# Minibinder variants against PAB1135

The target is the RNA-binding protein PAB1135 from Pyrococcus abyssi.

Target sequence: MAGKLQAHNIRIRTFIHATEDPEKVLEALETLFPEEISPKDVEFEVIETEGYFGNPILVVDAEIKHSRNIRKFLENLRGLLSKEDRKYLWEHAEEKVDETGTFYIRFDKQKAYLGEVKVSEGEDVIHVRIKVKAFPMKKEAVVKAVREWLEGED

Starting binder: NKRYFLIIIRIKFKGRSWKSFRKALRHLIELGKEIADKYYEENPDISPSTPLILDVEVEDKPEGVGYKVDFYAGDELVKTYYGIV

Co-folded model of the target and the binder:
């Protein structure tokens, strides 16, 4: 149980630009999911807004709510992170946890399409938001839980 | 005098295949645009704040990837569509 991260939900968001093939963007999202999670385990939403100024952008939201699937997702995700990315996230954990207890990670979308999971601060990313469970529900407890998770063994 | 549009596609997929899901989603994006365009042509006075919502159930069937779309304008169910991808 050491190094396990518990969460209320996981929300994954990316964008489909007008020049992109929707199926390829969805393949990029799929890279983050373990084999044990299928589309039936995920709530999907696609939003088109601001179709007025130039090229429209579609927002793809995916949500995982069931505790069993949250656990599978987080264990898989940790295993996909390189030592370098774990160190980066550990060092920046305080700035990547907000006051609501949400931990934010961004991944390179193009590398994800190619099957590589790489943390990125670039423009074209997949956003992962993890609503962490901690006791007490305060930022410092969440940061501690995140750091312990990053230190854990796969 | 054009207003902003808001189109929301909510998908519940009952199958396990990511490939089937991706194909269905591509189709639903295009279908949503077609439905919305027709709706705006037929209802030019609709408030731009009214969201157009497609509540979609998708499942694998022997003949292909089947879907059911409940199309809403705001809270009002306008029409239900069925199809196969």
């Amino acid at each position: 149980m050491a190094g396990k991260l518990q969460a209320h939900n996981i929300r994954i968001r990316t964008f489909i630009h007008a020049t992109e093939d929707p199926e390829k963007v969805l393949e990029a999202l799929e890279t983050l999911f373990p084999e044990e999670i299928s589309p039936k385990d995920v709530e999907f939403e696609v939003i088109e807004t601001e179709g007025y100024f130039g090229n429209p952008i579609l927002v793809v939201d995916a949500e995982i709510k069931h505790s069993r699937n949250i656990r599978k997702f987080l264990e898989n995700l940790r295993g996909l992170l390189s030592k370098e990315d774990r160190k980066y996230l550990w060092e920046h954990a305080e700035e990547k946890v907000d006051e609501t207890g949400t931990f934010y990670i961004r991944f390179d979308k193009q590398k994800a399409y190619l099957g590589e999971v790489k943390v990125s601060e670039g423009e074209d990313v997949i956003h992962v938001r993890i609503k962490v469970k901690a006791f007490p529900m305060k930022k410092e407890a969440v940061v501690k839980a995140v750091r312990e998770w990053l230190e854990g063994e796969d | 005098n054009k207003r902003y549009f808001l189109i929301i596609i909510r998908i519940k997929f009952k199958g396990r295949s990511w490939k089937s899901f991706r194909k269905a989603l591509r189709h639903l994006i295009e279908l949503g645009k077609e439905i919305a365009d027709k709706y705006y042509e037929e209802n030019p006075d609709i408030s731009p704040s009214t969201p157009l919502i497609l509540d979609v159930e998708v499942e694998d069937k022997p003949e292909g990837v089947g879907y059911k779309v409940d199309f809403y304008a705001g809270d009002e169910l306008v029409k239900t569509y069925y199809g196969i991808v």

All structures and binding outcomes here are computed predictions, with nothing measured in the lab.

## The binder's strand, loops and helix

Q: What happens when the starting binder changes isoleucine 9 to methionine, phenylalanine 13 to proline, arginine 16 to isoleucine and serine 17 to threonine?

A: Predicted affinity increases, and this candidate becomes the baseline. Arg16 sits near the target's Lys40, another positive charge, whereas Ile16 rests against target Pro39. Pro13 also touches Pro39 and adds target Phe44, while Met9 keeps the backbone hydrogen bond to target Val46. Less repulsion and a better nonpolar fit plausibly help, though no substitution is tested alone.

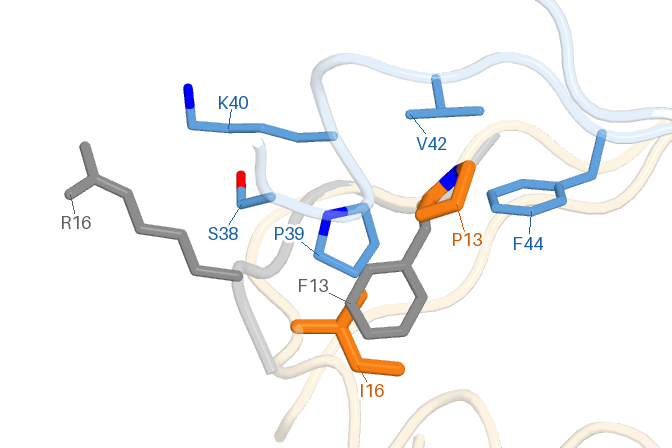
Phenylalanine 13 to proline and arginine 16 to isoleucine near target Pro39, Lys40 and Phe44, with old side chains gray, new ones orange and target residues blue. Throughout, dashed lines are the polar contacts of just the one model drawn; some don't hold up in repeat predictions, and the text doesn't count them.

Q: What about arginine 3 to lysine, isoleucine 11 to tyrosine, lysine 14 to aspartate and tryptophan 18 to phenylalanine?

A: Predicted affinity decreases sharply. The binder shifts, and positions 7, 9 and 11 lose their backbone hydrogen bonds to the target's strand. In the helix, Phe18 covers the same patch as tryptophan but has no ring NH to donate to the backbone of target Ile37. The disrupted strand pairing may be the larger cost.

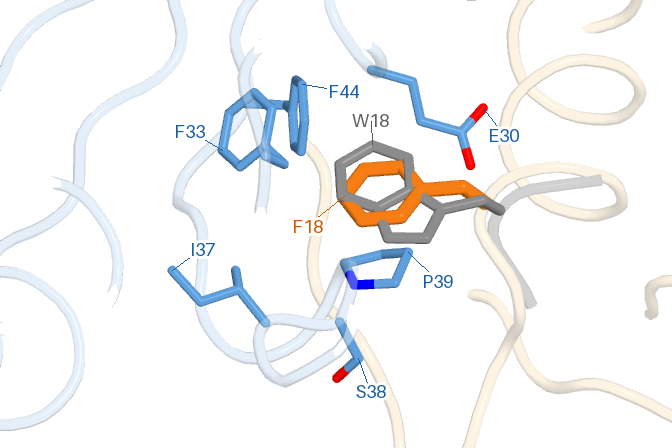
Tryptophan 18 to phenylalanine, beside target Phe33, Ile37 and Phe44.

Q: Does phenylalanine 5 to lysine matter on its own?

A: Predicted affinity is essentially unchanged, so the baseline stays. Either side chain at this loop position only grazes the target around Glu48, and the new positive charge forms no salt bridge.

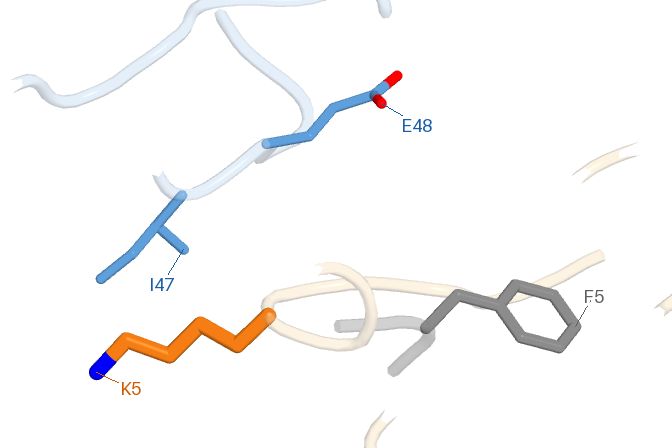
Phenylalanine 5 to lysine near target Ile47 and Glu48, with the old binder overlaid on the new pose.

Q: How does a candidate fare with isoleucine 7 to phenylalanine, tryptophan 18 to aspartate, phenylalanine 21 to tryptophan and arginine 22 to tyrosine?

A: There is a large decrease in predicted affinity. Trp18 spreads across target Glu30, Phe33, Ser38, Pro39 and Phe44, but the small, charged Asp18 reaches only Ser38. Tyr22 replaces a salt bridge to target Glu30 with a hydrogen bond. Both changes probably loosen the helix's hold.

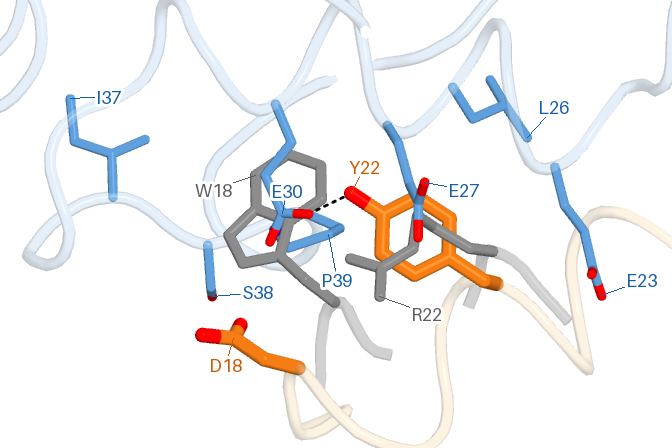
Tryptophan 18 to aspartate and arginine 22 to tyrosine, facing target Glu30, Ser38 and Pro39.

Q: What comes of proline 13 to alanine, arginine 26 to alanine, lysine 33 to tyrosine and proline 48 to glutamate in the binder?

A: Predicted affinity holds about level, and none is kept. Ala13 retains target Pro39 but loses Phe44. The other sites change little: binder position 26 skims the surface, 33 still meets target Glu48, and binder position 48 makes no lasting contact.

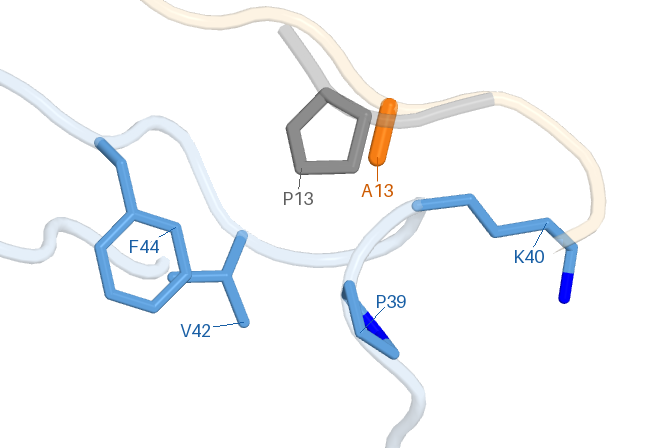
Proline 13 to alanine, next to target Pro39 and Phe44.

## Around the target's Pro39 and Lys40

Q: What if phenylalanine 5 to lysine comes with glycine 15 to glutamate and valine 69 to isoleucine?

A: Predicted affinity increases slightly, and all three enter the baseline. Where glycine offers no side chain, Glu15 reaches from its loop to form a salt bridge with target Lys40. That is the likeliest explanation, since Lys5 alone makes little difference and Ile69 lies off the interface, but Glu15 is not tested separately.

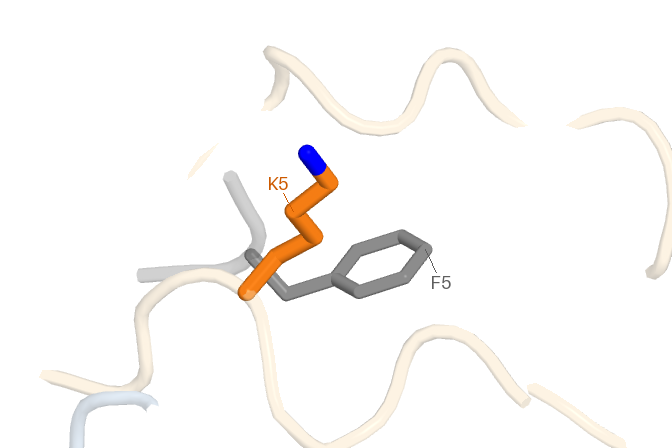
Phenylalanine 5 to lysine, with no target residue near enough to draw.

Q: What is the effect of threonine 17 to asparagine, phenylalanine 21 to histidine and aspartate 70 to serine?

A: A slight decrease in predicted affinity follows. His21 still meets target Pro39 and Phe44 but loses Leu26, suggesting that a smaller, more polar ring suits this greasy patch less well. Binder position 17 stays at the fringe, and 70 stays out of contact.

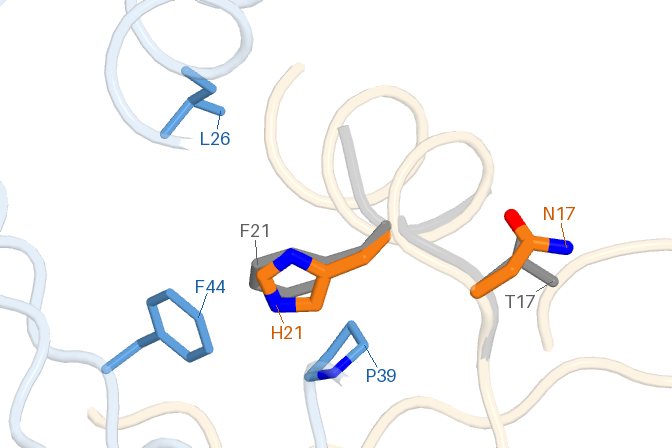
Phenylalanine 21 to histidine and threonine 17 to asparagine, by target Leu26, Pro39 and Phe44.

Q: And isoleucine 8 to tyrosine, methionine 9 to isoleucine, lysine 14 to tryptophan and glutamate 15 to tyrosine?

A: Predicted affinity decreases. Tyr15 gives up the salt bridge to target Lys40, a plausible cost, and the bulky Trp14 hardly reaches that lysine. On the strand, position 8 moves from target Glu45 to Ile47, while Ile9 preserves the backbone bond to target Val46.

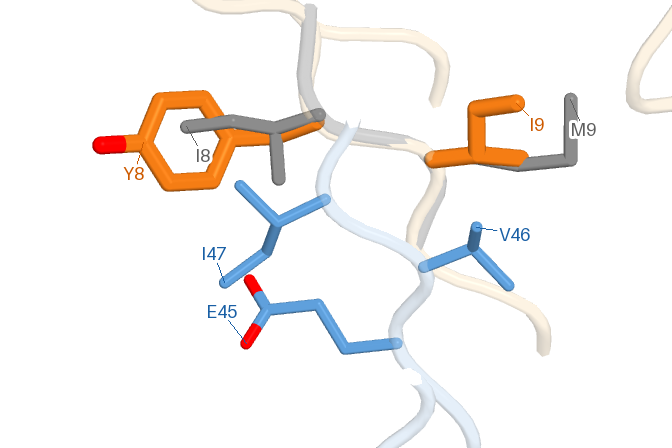
Isoleucine 8 to tyrosine and methionine 9 to isoleucine, along target Glu45, Val46 and Ile47.

## The helix face and the paired strands

Q: Where do threonine 17 to valine, phenylalanine 21 to leucine, isoleucine 29 to methionine and lysine 33 to tyrosine lead?

A: They decrease predicted affinity. Leu21 touches the same target residues as phenylalanine, though with a smaller surface. Farther along the helix, Ile29 contacts target Pro22, Val46 and Leu58, while Met29 keeps only Pro22. Thinner hydrophobic packing may account for the result.

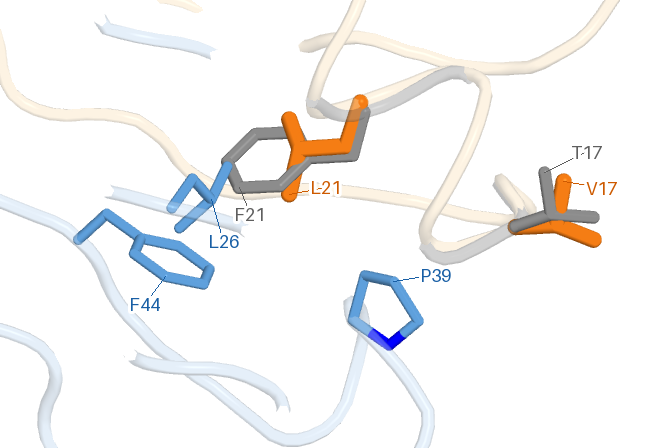
Phenylalanine 21 to leucine and threonine 17 to valine, near target Leu26, Pro39 and Phe44.

Q: How about tyrosine 4 to threonine, isoleucine 16 to tryptophan and tryptophan 18 to serine?

A: Predicted affinity decreases steeply. Ser18 lets go of the target, and Trp16 takes over much of its patch, including target Phe33 and Phe44. However, the hydrogen bond to target Ile37 disappears, along with Glu15's salt bridge and Pro13's contact with target Pro39. Filling the patch from position 16 may pull the binder's loop out of place.

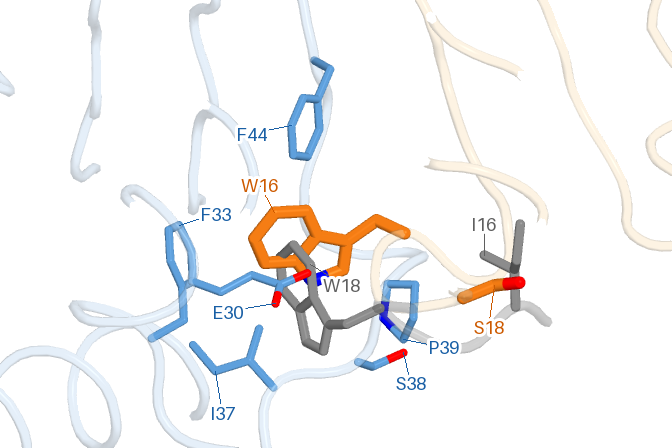
Tryptophan 18 to serine and isoleucine 16 to tryptophan, at target Phe33, Pro39 and Phe44.

Q: What follows from isoleucine 7 to serine, isoleucine 8 to proline, glutamate 15 to asparagine and tryptophan 18 to leucine?

A: This candidate's predicted affinity decreases. Ser7 loses the backbone bond to target Glu48, Asn15 loses the bridge to target Lys40, and Leu18 reaches only target Glu30 and Pro39. Proline also tends to suit strands poorly. With so much changing, the cause cannot be narrowed to one site.

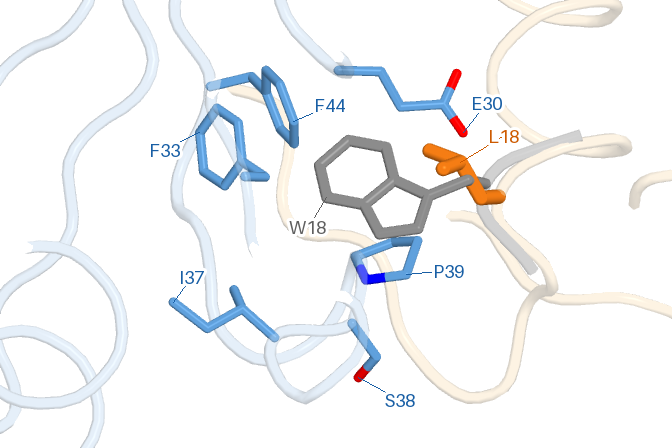
Tryptophan 18 to leucine, among target Glu30, Phe33 and Pro39.

Q: What do methionine 9 to leucine, isoleucine 11 to arginine and arginine 22 to asparagine do?

A: They bring a large decrease in predicted affinity. Binder positions 7, 9 and 11 lose their backbone pairing, and Arg11 finds no stable partner. Neutral Asn22 hydrogen-bonds to target Glu30 but cannot form a salt bridge. Both candidates that replace Ile11 lose this pairing, hinting that it helps align the strand.

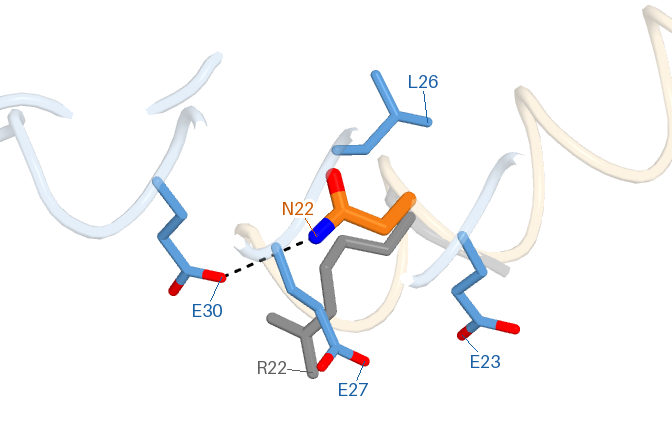
Arginine 22 to asparagine, opposite target Glu23, Leu26, Glu27 and Glu30.

## The loops on either side of the binder's strand

Q: How do tyrosine 4 to arginine, isoleucine 7 to proline, tryptophan 18 to leucine and serine 49 to glutamate compare with the baseline?

A: Predicted affinity is about the same, and the baseline stands. Leu18 retains only target Glu30. Pro7 loses the backbone bond to target Glu48, but the binder's Leu6 forms a hydrogen bond there instead. The contacts do not explain why losing so much of Trp18's packing costs so little here.

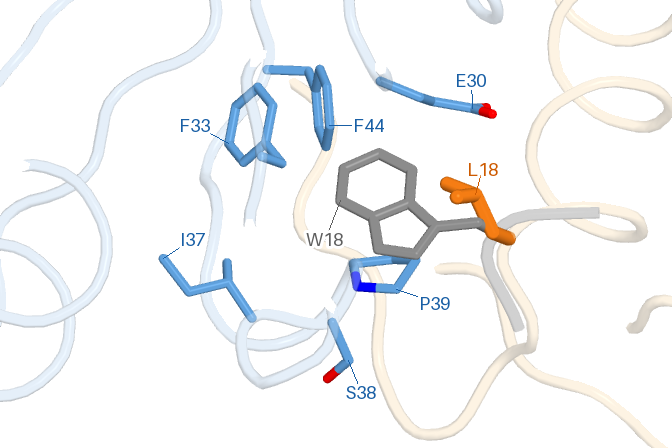
Tryptophan 18 to leucine, with target Glu30, Pro39 and Phe44.

Q: What happens with isoleucine 7 to proline, proline 13 to isoleucine and glutamate 15 to asparagine?

A: Predicted affinity decreases. Pro7 only brushes target Val46. Ile13 adds contact with target Lys40, but Asn15 drops the salt bridge to it, and the binder's Phe21 slips off target Pro39. Every candidate that removes Glu15 fares worse, consistent with a useful charge pair.

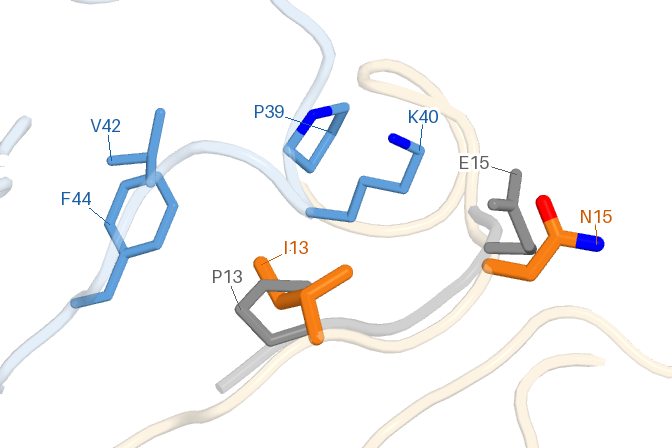
Proline 13 to isoleucine and glutamate 15 to asparagine, around target Pro39, Lys40 and Phe44.

Q: What about leucine 6 to isoleucine, proline 13 to leucine, tryptophan 18 to leucine and phenylalanine 21 to histidine?

A: Predicted affinity decreases greatly. The binder cannot be placed reliably on the target, so there are no new contacts to interpret. In the baseline, Pro13, Trp18 and Phe21 all press against target Pro39 and Phe44, and replacing them together may dismantle that cluster.

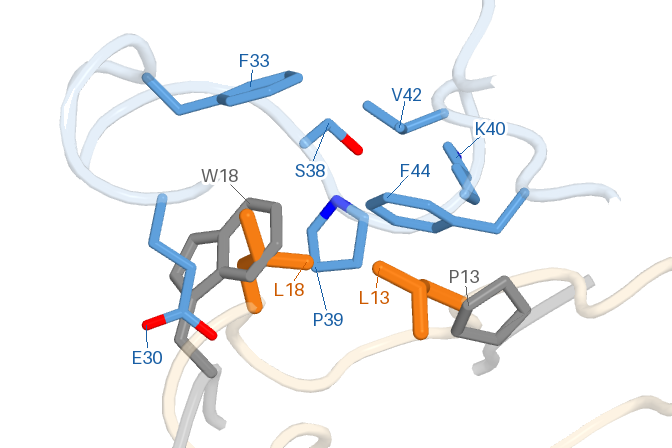
Tryptophan 18 to leucine and proline 13 to leucine, shown with target Phe33, Pro39 and Phe44.

Q: What does isoleucine 7 to proline do alone?

A: Predicted affinity increases slightly, making this the new baseline. Proline has no backbone NH, and position 7 loses its bond to target Glu48. In exchange, the binder's Leu6 hydrogen-bonds to Glu48 and Lys5 settles against it, perhaps because the rigid ring reshapes the loop. This also suggests that the earlier decrease with Pro7, Ile13 and Asn15 comes from one or both of the latter two.

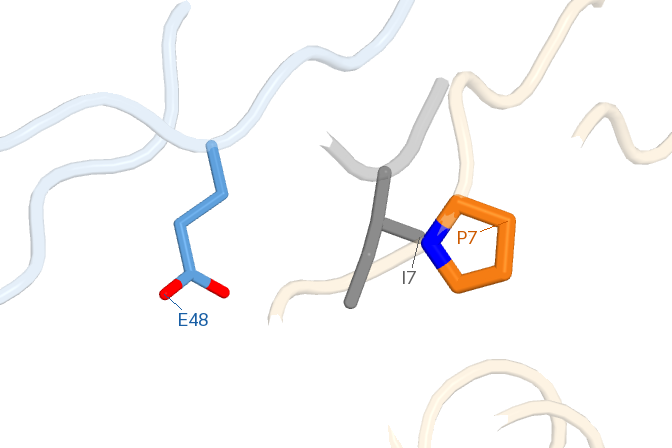
Isoleucine 7 to proline, beside target Glu48.

## The interface as a whole

The candidate adding only Pro7 is the best overall, with far higher predicted affinity than the start and a confidently modelled interface. It carries Lys5, Pro7, Met9, Pro13, Glu15, Ile16, Thr17 and Ile69.

Final binder: NKRYKLPIMRIKPKEITWKSFRKALRHLIELGKEIADKYYEENPDISPSTPLILDVEVEDKPEGVGYKIDFYAGDELVKTYYGIV

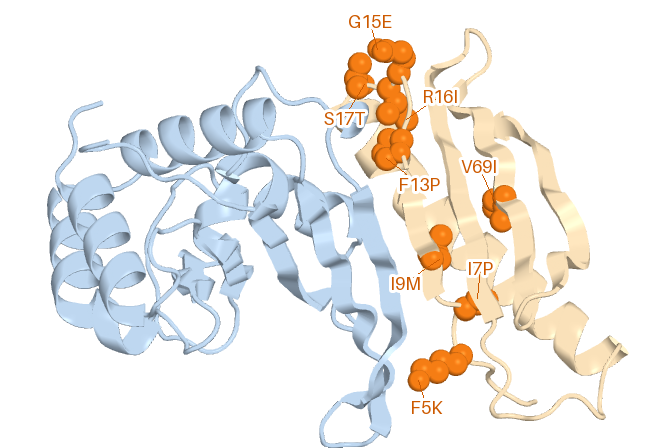
The final complex, with the target pale blue, the binder pale orange and side chains that differ from the start as orange spheres.

The predictions favor a binder strand whose backbone pairs with target Val46 and Phe44 through positions 9 and 11, with isoleucine at 11 and proline at 7 leading in. They also favor a nonpolar cluster around target Pro39 and Phe44, built from Pro13, Ile16, Trp18 and Phe21, with Leu25 and Ile29 extending the helix's hydrophobic face. Tryptophan is the safest choice at 18, offering both a broad ring and a hydrogen bond, although leucine is tolerated in one combination.

Around that cluster, the predictions favor opposite charges: binder Glu15 against target Lys40, and binder Arg22 against target Glu30. Judging mostly from combined substitutions, they disfavor a positive charge at 16, tyrosine or arginine at 11, small polar residues at 18, and replacing the cluster's residues at 13, 18 and 21 all at once.